Researcher: This site on a plasmid stabilization protein from Micrococcales mixes arginines with acidic side chains and offers only scattered nonpolar patches. How does an antibody Fv accommodate both charges and still find something to pack against?

The target is: MTARRVVSTRRADEDIVRALEGYLEAEAREAASDLIQALQDARDLLSMHPSLGSARHAAETGILELRSLALRRFPFILFYTDDADAVRIHRVLHSSRDLPAELTGD

The starting heavy chain (HC) and light chain (LC) are: VH: EVQLVQSGAEVKKPGSSVKVSCKASGYTSRQRVMHWVRQAPGQSLEWIGYINRLFREADYNQKFKNRATLTVDNPTNTAYMELSSLRSEDTAFYYCVNLEGDLFYWGQGTLVTVSS VL: DIQLTQSPSTLSASVGDRVTITCRASESVKQFGKNYLTWFQQKPGKAPKLLMYAASKLASGVPSRFSGSGSGTEFTLTISSLQPDDFATYYCQQHKNDPWSFGQGTKVEVK

The predicted pose of the binder on its target:
Amino acid sequence: MTARRVVSTRRADEDIVRALEGYLEAEAREAASDLIQALQDARDLLSMHPSLGSARHAAETGILELRSLALRRFPFILFYTDDADAVRIHRVLHSSRDLPAELTGD
Amino acid sequence: EVQLVQSGAEVKKPGSSVKVSCKASGYTSRQRVMHWVRQAPGQSLEWIGYINRLFREADYNQKFKNRATLTVDNPTNTAYMELSSLRSEDTAFYYCVNLEGDLFYWGQGTLVTVSS
Amino acid sequence: DIQLTQSPSTLSASVGDRVTITCRASESVKQFGKNYLTWFQQKPGKAPKLLMYAASKLASGVPSRFSGSGSGTEFTLTISSLQPDDFATYYCQQHKNDPWSFGQGTKVEVK
Repeated sequence: MTARRVVSTRRADEDIVRALEGYLEAEAREAASDLIQALQDARDLLSMHPSLGSARHAAETGILELRSLALRRFPFILFYTDDADAVRIHRVLHSSRDLPAELTGD
Repeated sequence: EVQLVQSGAEVKKPGSSVKVSCKASGYTSRQRVMHWVRQAPGQSLEWIGYINRLFREADYNQKFKNRATLTVDNPTNTAYMELSSLRSEDTAFYYCVNLEGDLFYWGQGTLVTVSS
Repeated sequence: DIQLTQSPSTLSASVGDRVTITCRASESVKQFGKNYLTWFQQKPGKAPKLLMYAASKLASGVPSRFSGSGSGTEFTLTISSLQPDDFATYYCQQHKNDPWSFGQGTKVEVK
């Protein structure tokens, strides 16, 4: 099994910055650092096991082959696809959001 | 076995727009992304961005963010690159590029010449 | 953004010569143990042709006189014995990160 390149879209990067800013504004520096580590651990996991995430959101959104992976100890979900060139993370969203609307929006 | 066929050469005046097409065949279901690259005559290559045909969303090199528009027409397997407010510096070969793993598949290129 | 710098910019050589081209990256192009460094060959009026991928792996149909080495930030392309078909411009490229980056090119021309 060969490791896959894992990349983030611009929109996913913006999602991550927003999440980190939320913890920093709450003066939760250790939580922000732990979130960065959780994201890296998730990237490592997806690089070796791109099919690990749940397909439950695919039908609801109409986005075929969309998969999701919940972060350990954080209320964030990575939405990704296993593309021919890379595992591509499209969004990093808080689990309380209206996920179908967020995933099908602009 | 991806094959990419681009539209023909164009001659444009400064200030106008150009839209280059790239028709793909031989796709697998995982081929969701089309990249665009340009090369001015005698110069190196420059990445413009990519379009994701599943989400219909594009990511751009910051240099082109306000002038380039990448789109896709999924029924025809055709991607488009539009560049507006053309300048003489935009004279280049424009390529669509698709990847499978680390293997690059290039369109034949479209020469866009911008001259007054 | 990752910048790629090639040297030399132009190289004059004769058939049979050993040719070495270097590519230096401003930051590592390695992810999960793999180098996302590609070499292309380009002749006038043609699209770039894939030569090497993952720094050292030969593309299909490319002669074994081509080899690649290096890791992280420093890479070389070597042609062990230059042939007439090898007079061309060579580019290194990275796709570890967007935007993709290309070296400025190395033109290998007849001495």

Modeller: All structures and outcomes here are computed, with no experimental support. Numbering is sequential along each chain rather than by an antibody scheme. Binder residues carry HC or LC, and the rest are the target's.

Researcher: What happens with HC N52D, LC Q31E and LC Y36W?

Modeller: This variant is a better predicted binder and becomes the parent sequence. LC Gln31 only grazes the target, whereas LC Glu31 forms a salt bridge with Arg43. LC Trp36 gives up the tyrosine's hydrogen bond to the Arg5 backbone but spreads its larger ring over Ala3, Arg4 and Arg5. HC Asp52 sits near the like-charged Asp83, a possible cost. No single change can take the credit.

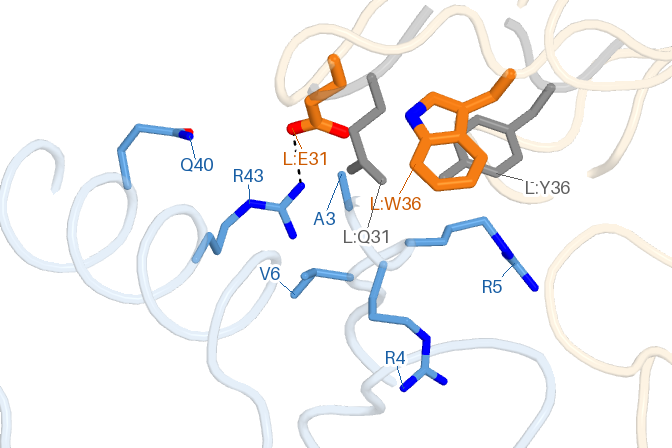
LC Y36W and LC Q31E near Ala3, Arg4, Arg5 and Arg43, with old side chains gray, new ones orange and target residues blue. Dashes in these pictures mark polar contacts in a single prediction; the text goes by what most predictions agree on, which may be fewer bonds.

Researcher: And HC E57Y with LC K34D and LC W36T?

Modeller: It scores far below the parent sequence. No reliable pose emerges, so the new contacts are unknown. Removing the HC Glu57 salt bridge to Arg11 and the broad LC Trp36 ring plausibly hurts, while LC Lys34 only brushes Ala3.

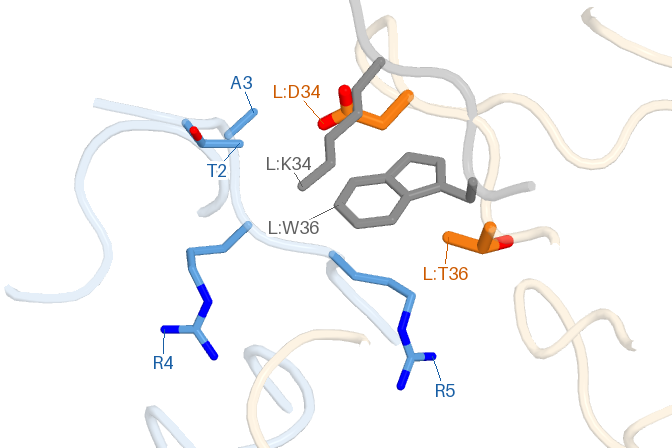
LC W36T and LC K34D beside target residues Thr2 to Arg5.

Researcher: What about LC H95Y alone?

Modeller: It scores about level and is not kept. Either ring lies against Arg5, and the hydrogen bond to that arginine comes from the binder's backbone, which the change preserves. Added contacts from HC Leu99 to Arg5 and Asp85 bring no evident benefit.

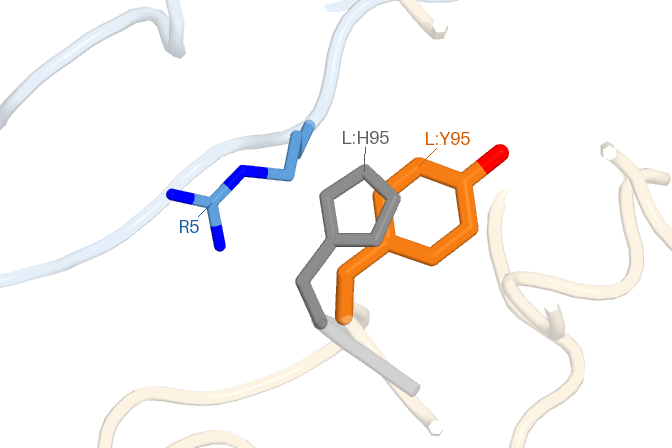
LC H95Y beside target Arg5.

Researcher: How do HC L99N and HC E100Y fare?

Modeller: The calculation strongly disfavors them. In the third HC loop, Asn99 retains the leucine's packing on Asp85 and adds a backbone hydrogen bond, while HC Tyr100 rests on Ala84, which the glutamate hardly reaches. However, HC Arg30 loses its hold on Asp83, and HC Arg32 its bond to the Asp82 backbone. Disturbing that neighboring loop may outweigh the local gains.

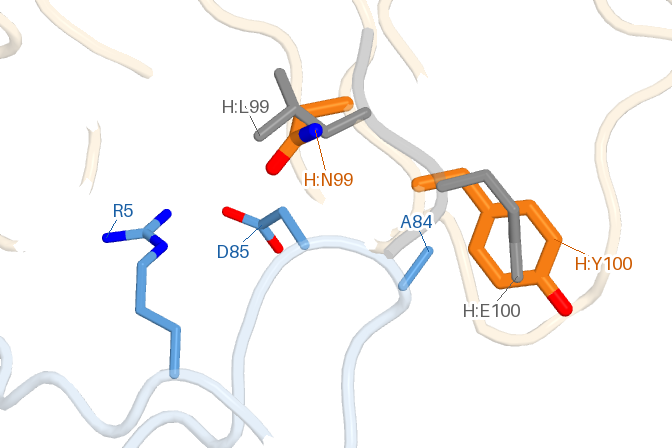
HC L99N and HC E100Y near target Ala84 and Asp85.

Researcher: What of HC Y50N, LC K34D and LC W36Y?

Modeller: This is expected to be a much weaker binder. HC Tyr50 packs and hydrogen-bonds with Arg88, but the shorter asparagine makes no lasting contact. LC Tyr36 covers only Arg5, and LC Asp34 stays peripheral. HC His35 also loses its hydrogen bond to Asp85, and HC Arg32 shifts its contacts toward Thr81. The blame cannot be apportioned.

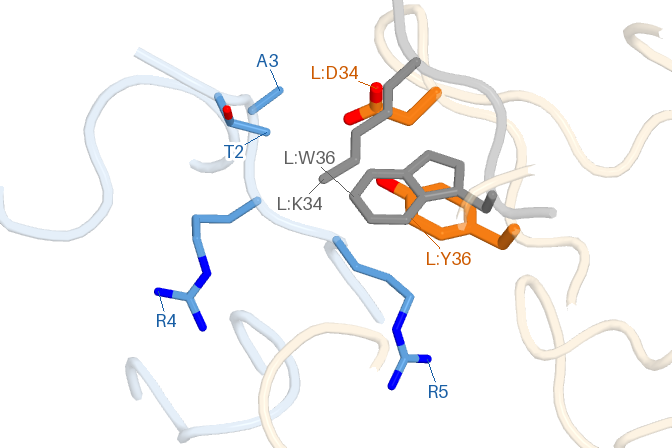
LC W36Y and LC K34D beside target residues Thr2 to Arg5.

Researcher: And HC F55I, HC E57M and HC D59A?

Modeller: They give a far poorer predicted binder, with no dependable placement. In the parent sequence, HC Phe55 lies against Ile63 and His90, HC Glu57 pairs with Arg11, and HC Asp59 bonds to the Arg10 backbone. Stripping the ring and both acids from the second HC loop probably spoils its match to this nonpolar and basic surface.

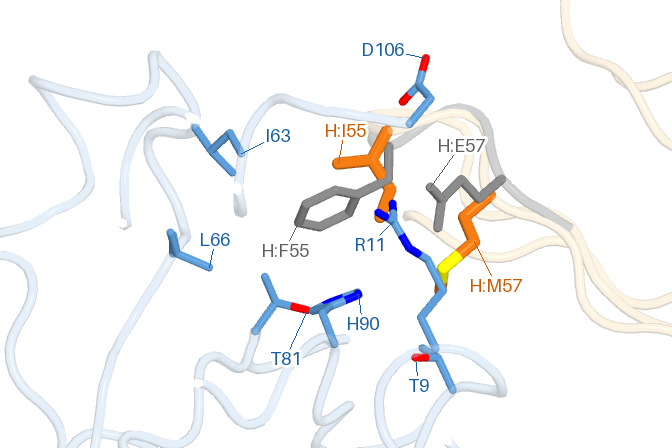
HC F55I and HC E57M laid onto the parent sequence's pose, near target Arg11, Ile63 and His90.

Researcher: Suppose HC H35F accompanies LC H95Y?

Modeller: The pair scores above the parent sequence, and both changes carry forward. HC Phe35 packs against Asp85 where histidine offers a hydrogen bond, and HC Leu99 gains a backbone bond to the same residue. LC Tyr95 keeps the Arg5 contacts. Since LC H95Y alone is neutral, the phenylalanine seems responsible, perhaps through a snugger fit, though the two may cooperate. The gain comes despite HC Tyr50 loosening from Arg88 and HC Asp59 from Arg10.

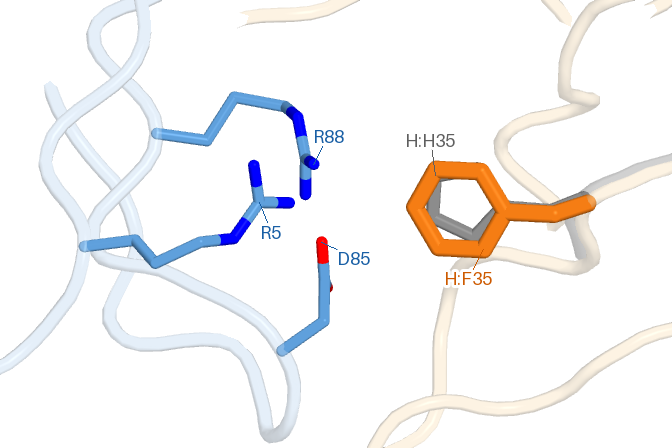
HC H35F among target Arg5, Asp85 and Arg88.

Researcher: How about HC L99W, LC F32M and LC K96D?

Modeller: That variant is heavily disfavored, and its pose is uncertain. Tryptophan may be too bulky where HC Leu99 meets Asp85, and methionine removes the LC Phe32 ring from Val6, Arg43, Asp44 and Ser47. LC Lys96 has little contact to lose, although its charge reversal could matter.

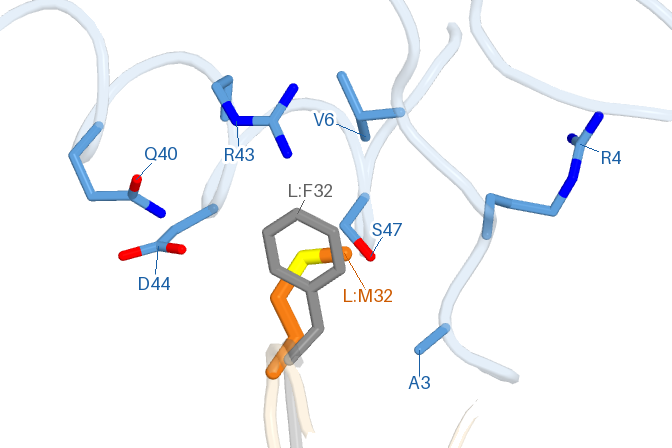
LC F32M laid onto the parent sequence's pose, near target Val6, Arg43, Asp44 and Ser47.

Researcher: What does HC Q31R do?

Modeller: Predicted binding is essentially unchanged, so the glutamine stays. It rests against Ala84, while arginine only skims that residue and finds no salt bridge.

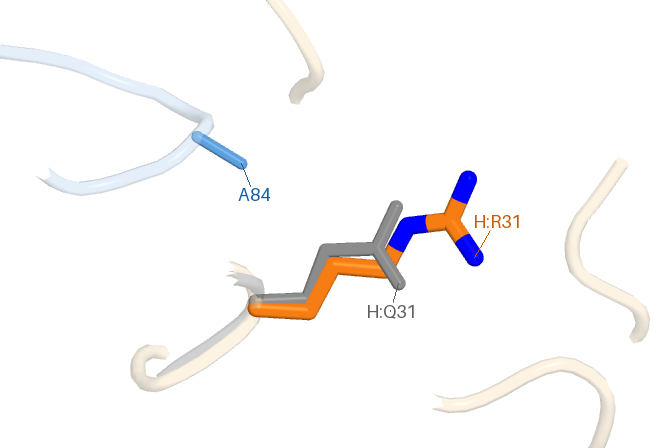
HC Q31R beside target Ala84.

Researcher: And HC V33L, HC F35H and LC W36Y together?

Modeller: A much weaker binder is expected, with no trustworthy pose. The variant undoes the aromatic changes at Asp85 and along Ala3 to Arg5, and enlarges HC Val33, which sits against Arg88. Any of these could contribute.

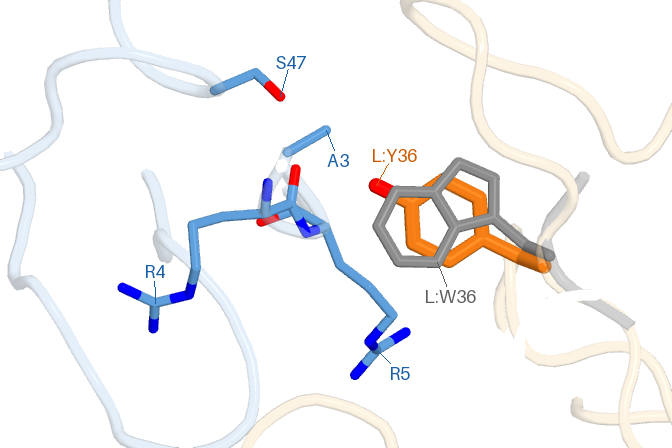
LC W36Y laid onto the parent sequence's pose, near target Ala3, Arg4 and Arg5.

Researcher: What follows from HC Y50P and LC F32M?

Modeller: They score below the parent sequence. LC Met32 touches Asp44 and Met48 but abandons the ring's contacts with Val6, Arg43 and Ser47. LC Glu31 ends up near the like-charged Asp44, and LC Tyr95 loses its backbone bond to Arg5. HC Tyr50 is marginal in this parent sequence, and proline makes no stable contact, though it might strain the backbone.

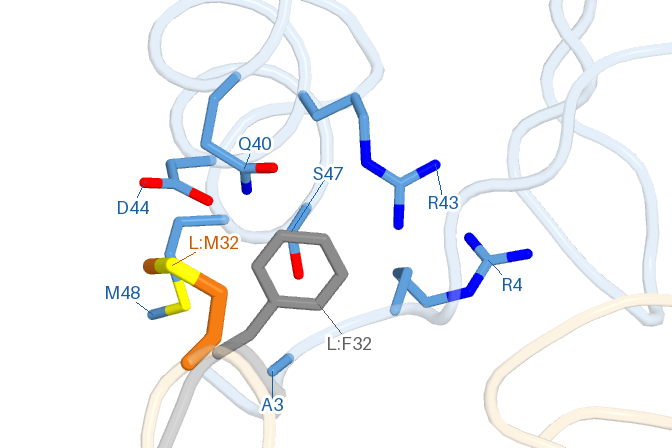
LC F32M near target Arg43, Asp44, Ser47 and Met48.

Researcher: How does HC S29K compare?

Modeller: The calculation has no real preference, and the change is dropped. Serine and lysine both merely graze Glu65, so the added charge gains no partner.

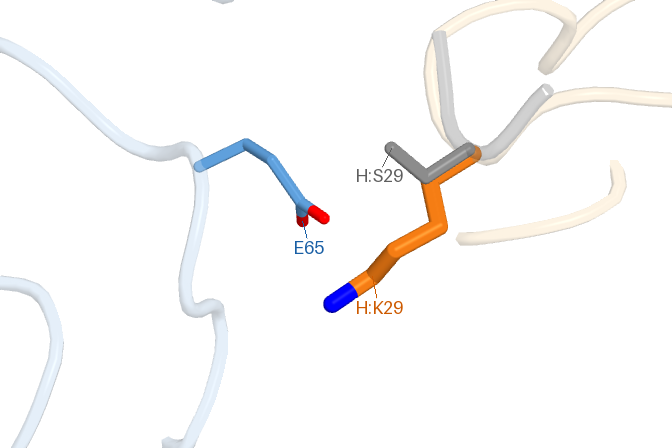
HC S29K beside target Glu65.

Researcher: And HC V33L with HC D59M?

Modeller: This is a far poorer predicted binder. HC Leu33 meets Arg88 as valine does, HC Met59 loses the aspartate's faint contact with Arg10, and HC Arg32 stops packing against Glu65. These small differences do not explain so large a drop.

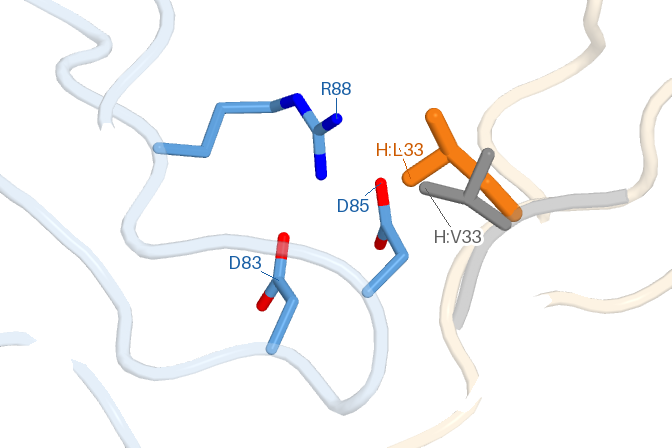
HC V33L near target Asp83, Asp85 and Arg88.

Researcher: What about HC R32Y?

Modeller: The calculation favors it, and it becomes the parent sequence. Arginine forms salt bridges with Glu65 and Asp83 and bonds to the Asp82 backbone. Tyrosine gives those up but still packs against Glu65 and Asp83, and hydrogen-bonds to Glu65. HC Arg30 gains packing on Asp82, and HC Leu54 on Glu65. A rigid, neutral ring may fit better here and cost less to remove from water.

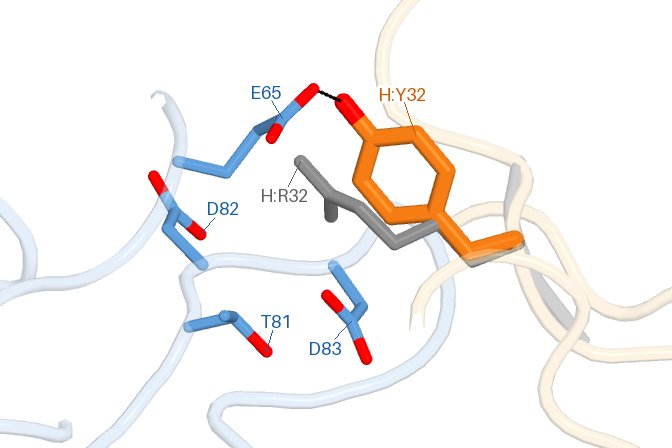
HC R32Y among target Glu65, Thr81, Asp82 and Asp83.

Researcher: And HC Q31R in this background?

Modeller: It again scores about the same and is not kept. Arginine loosens the glutamine's contact with Ala84, while HC Arg30 trades packing on Asp82 for a bond to the Asp83 backbone.

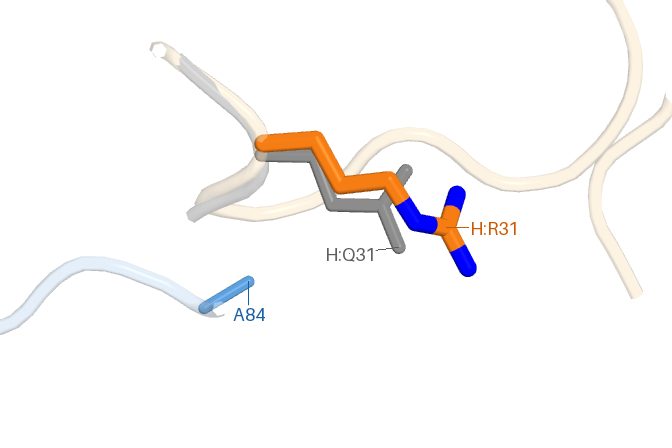
HC Q31R next to target Ala84.

Researcher: Which design is best overall?

Modeller: The one carrying HC R32Y, H35F and N52D with LC Q31E, Y36W and H95Y. It is a far better predicted binder than the start, with a confidently modelled interface.

Its sequence is: VH: EVQLVQSGAEVKKPGSSVKVSCKASGYTSRQYVMFWVRQAPGQSLEWIGYIDRLFREADYNQKFKNRATLTVDNPTNTAYMELSSLRSEDTAFYYCVNLEGDLFYWGQGTLVTVSS VL: DIQLTQSPSTLSASVGDRVTITCRASESVKEFGKNWLTWFQQKPGKAPKLLMYAASKLASGVPSRFSGSGSGTEFTLTISSLQPDDFATYYCQQYKNDPWSFGQGTKVEVK

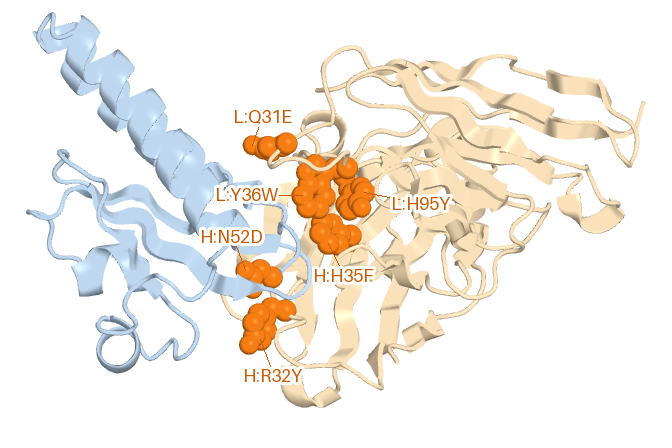
The final complex, with the target pale blue, the binder pale orange and side chains that differ from the start as orange spheres.

Researcher: So what does this target want from a binder?

Modeller: The predictions favor aromatic packing, even against charged residues: HC Tyr32 at Glu65 and Asp83, HC Phe35 at Asp85, HC Phe55 at Ile63 and His90, LC Phe32 on the helix around Asp44, and LC Trp36 along Ala3 to Arg5. Acids meet the arginines, with HC Glu57 at Arg11, HC Asp59 at Arg10, LC Glu31 at Arg43 and LC Asp98 at Arg5. HC Arg30, HC Leu99 and the HC Gly101 backbone hold the loop from Asp82 to Asp85.

Extra positive charge at HC positions 29 and 31 brings no predicted gain. Variants that shrink those rings, remove the acids at HC 57 or 59, enlarge HC Val33, or replace HC Tyr50 or HC Leu99 are disfavored, though each of those warnings rests on combined changes.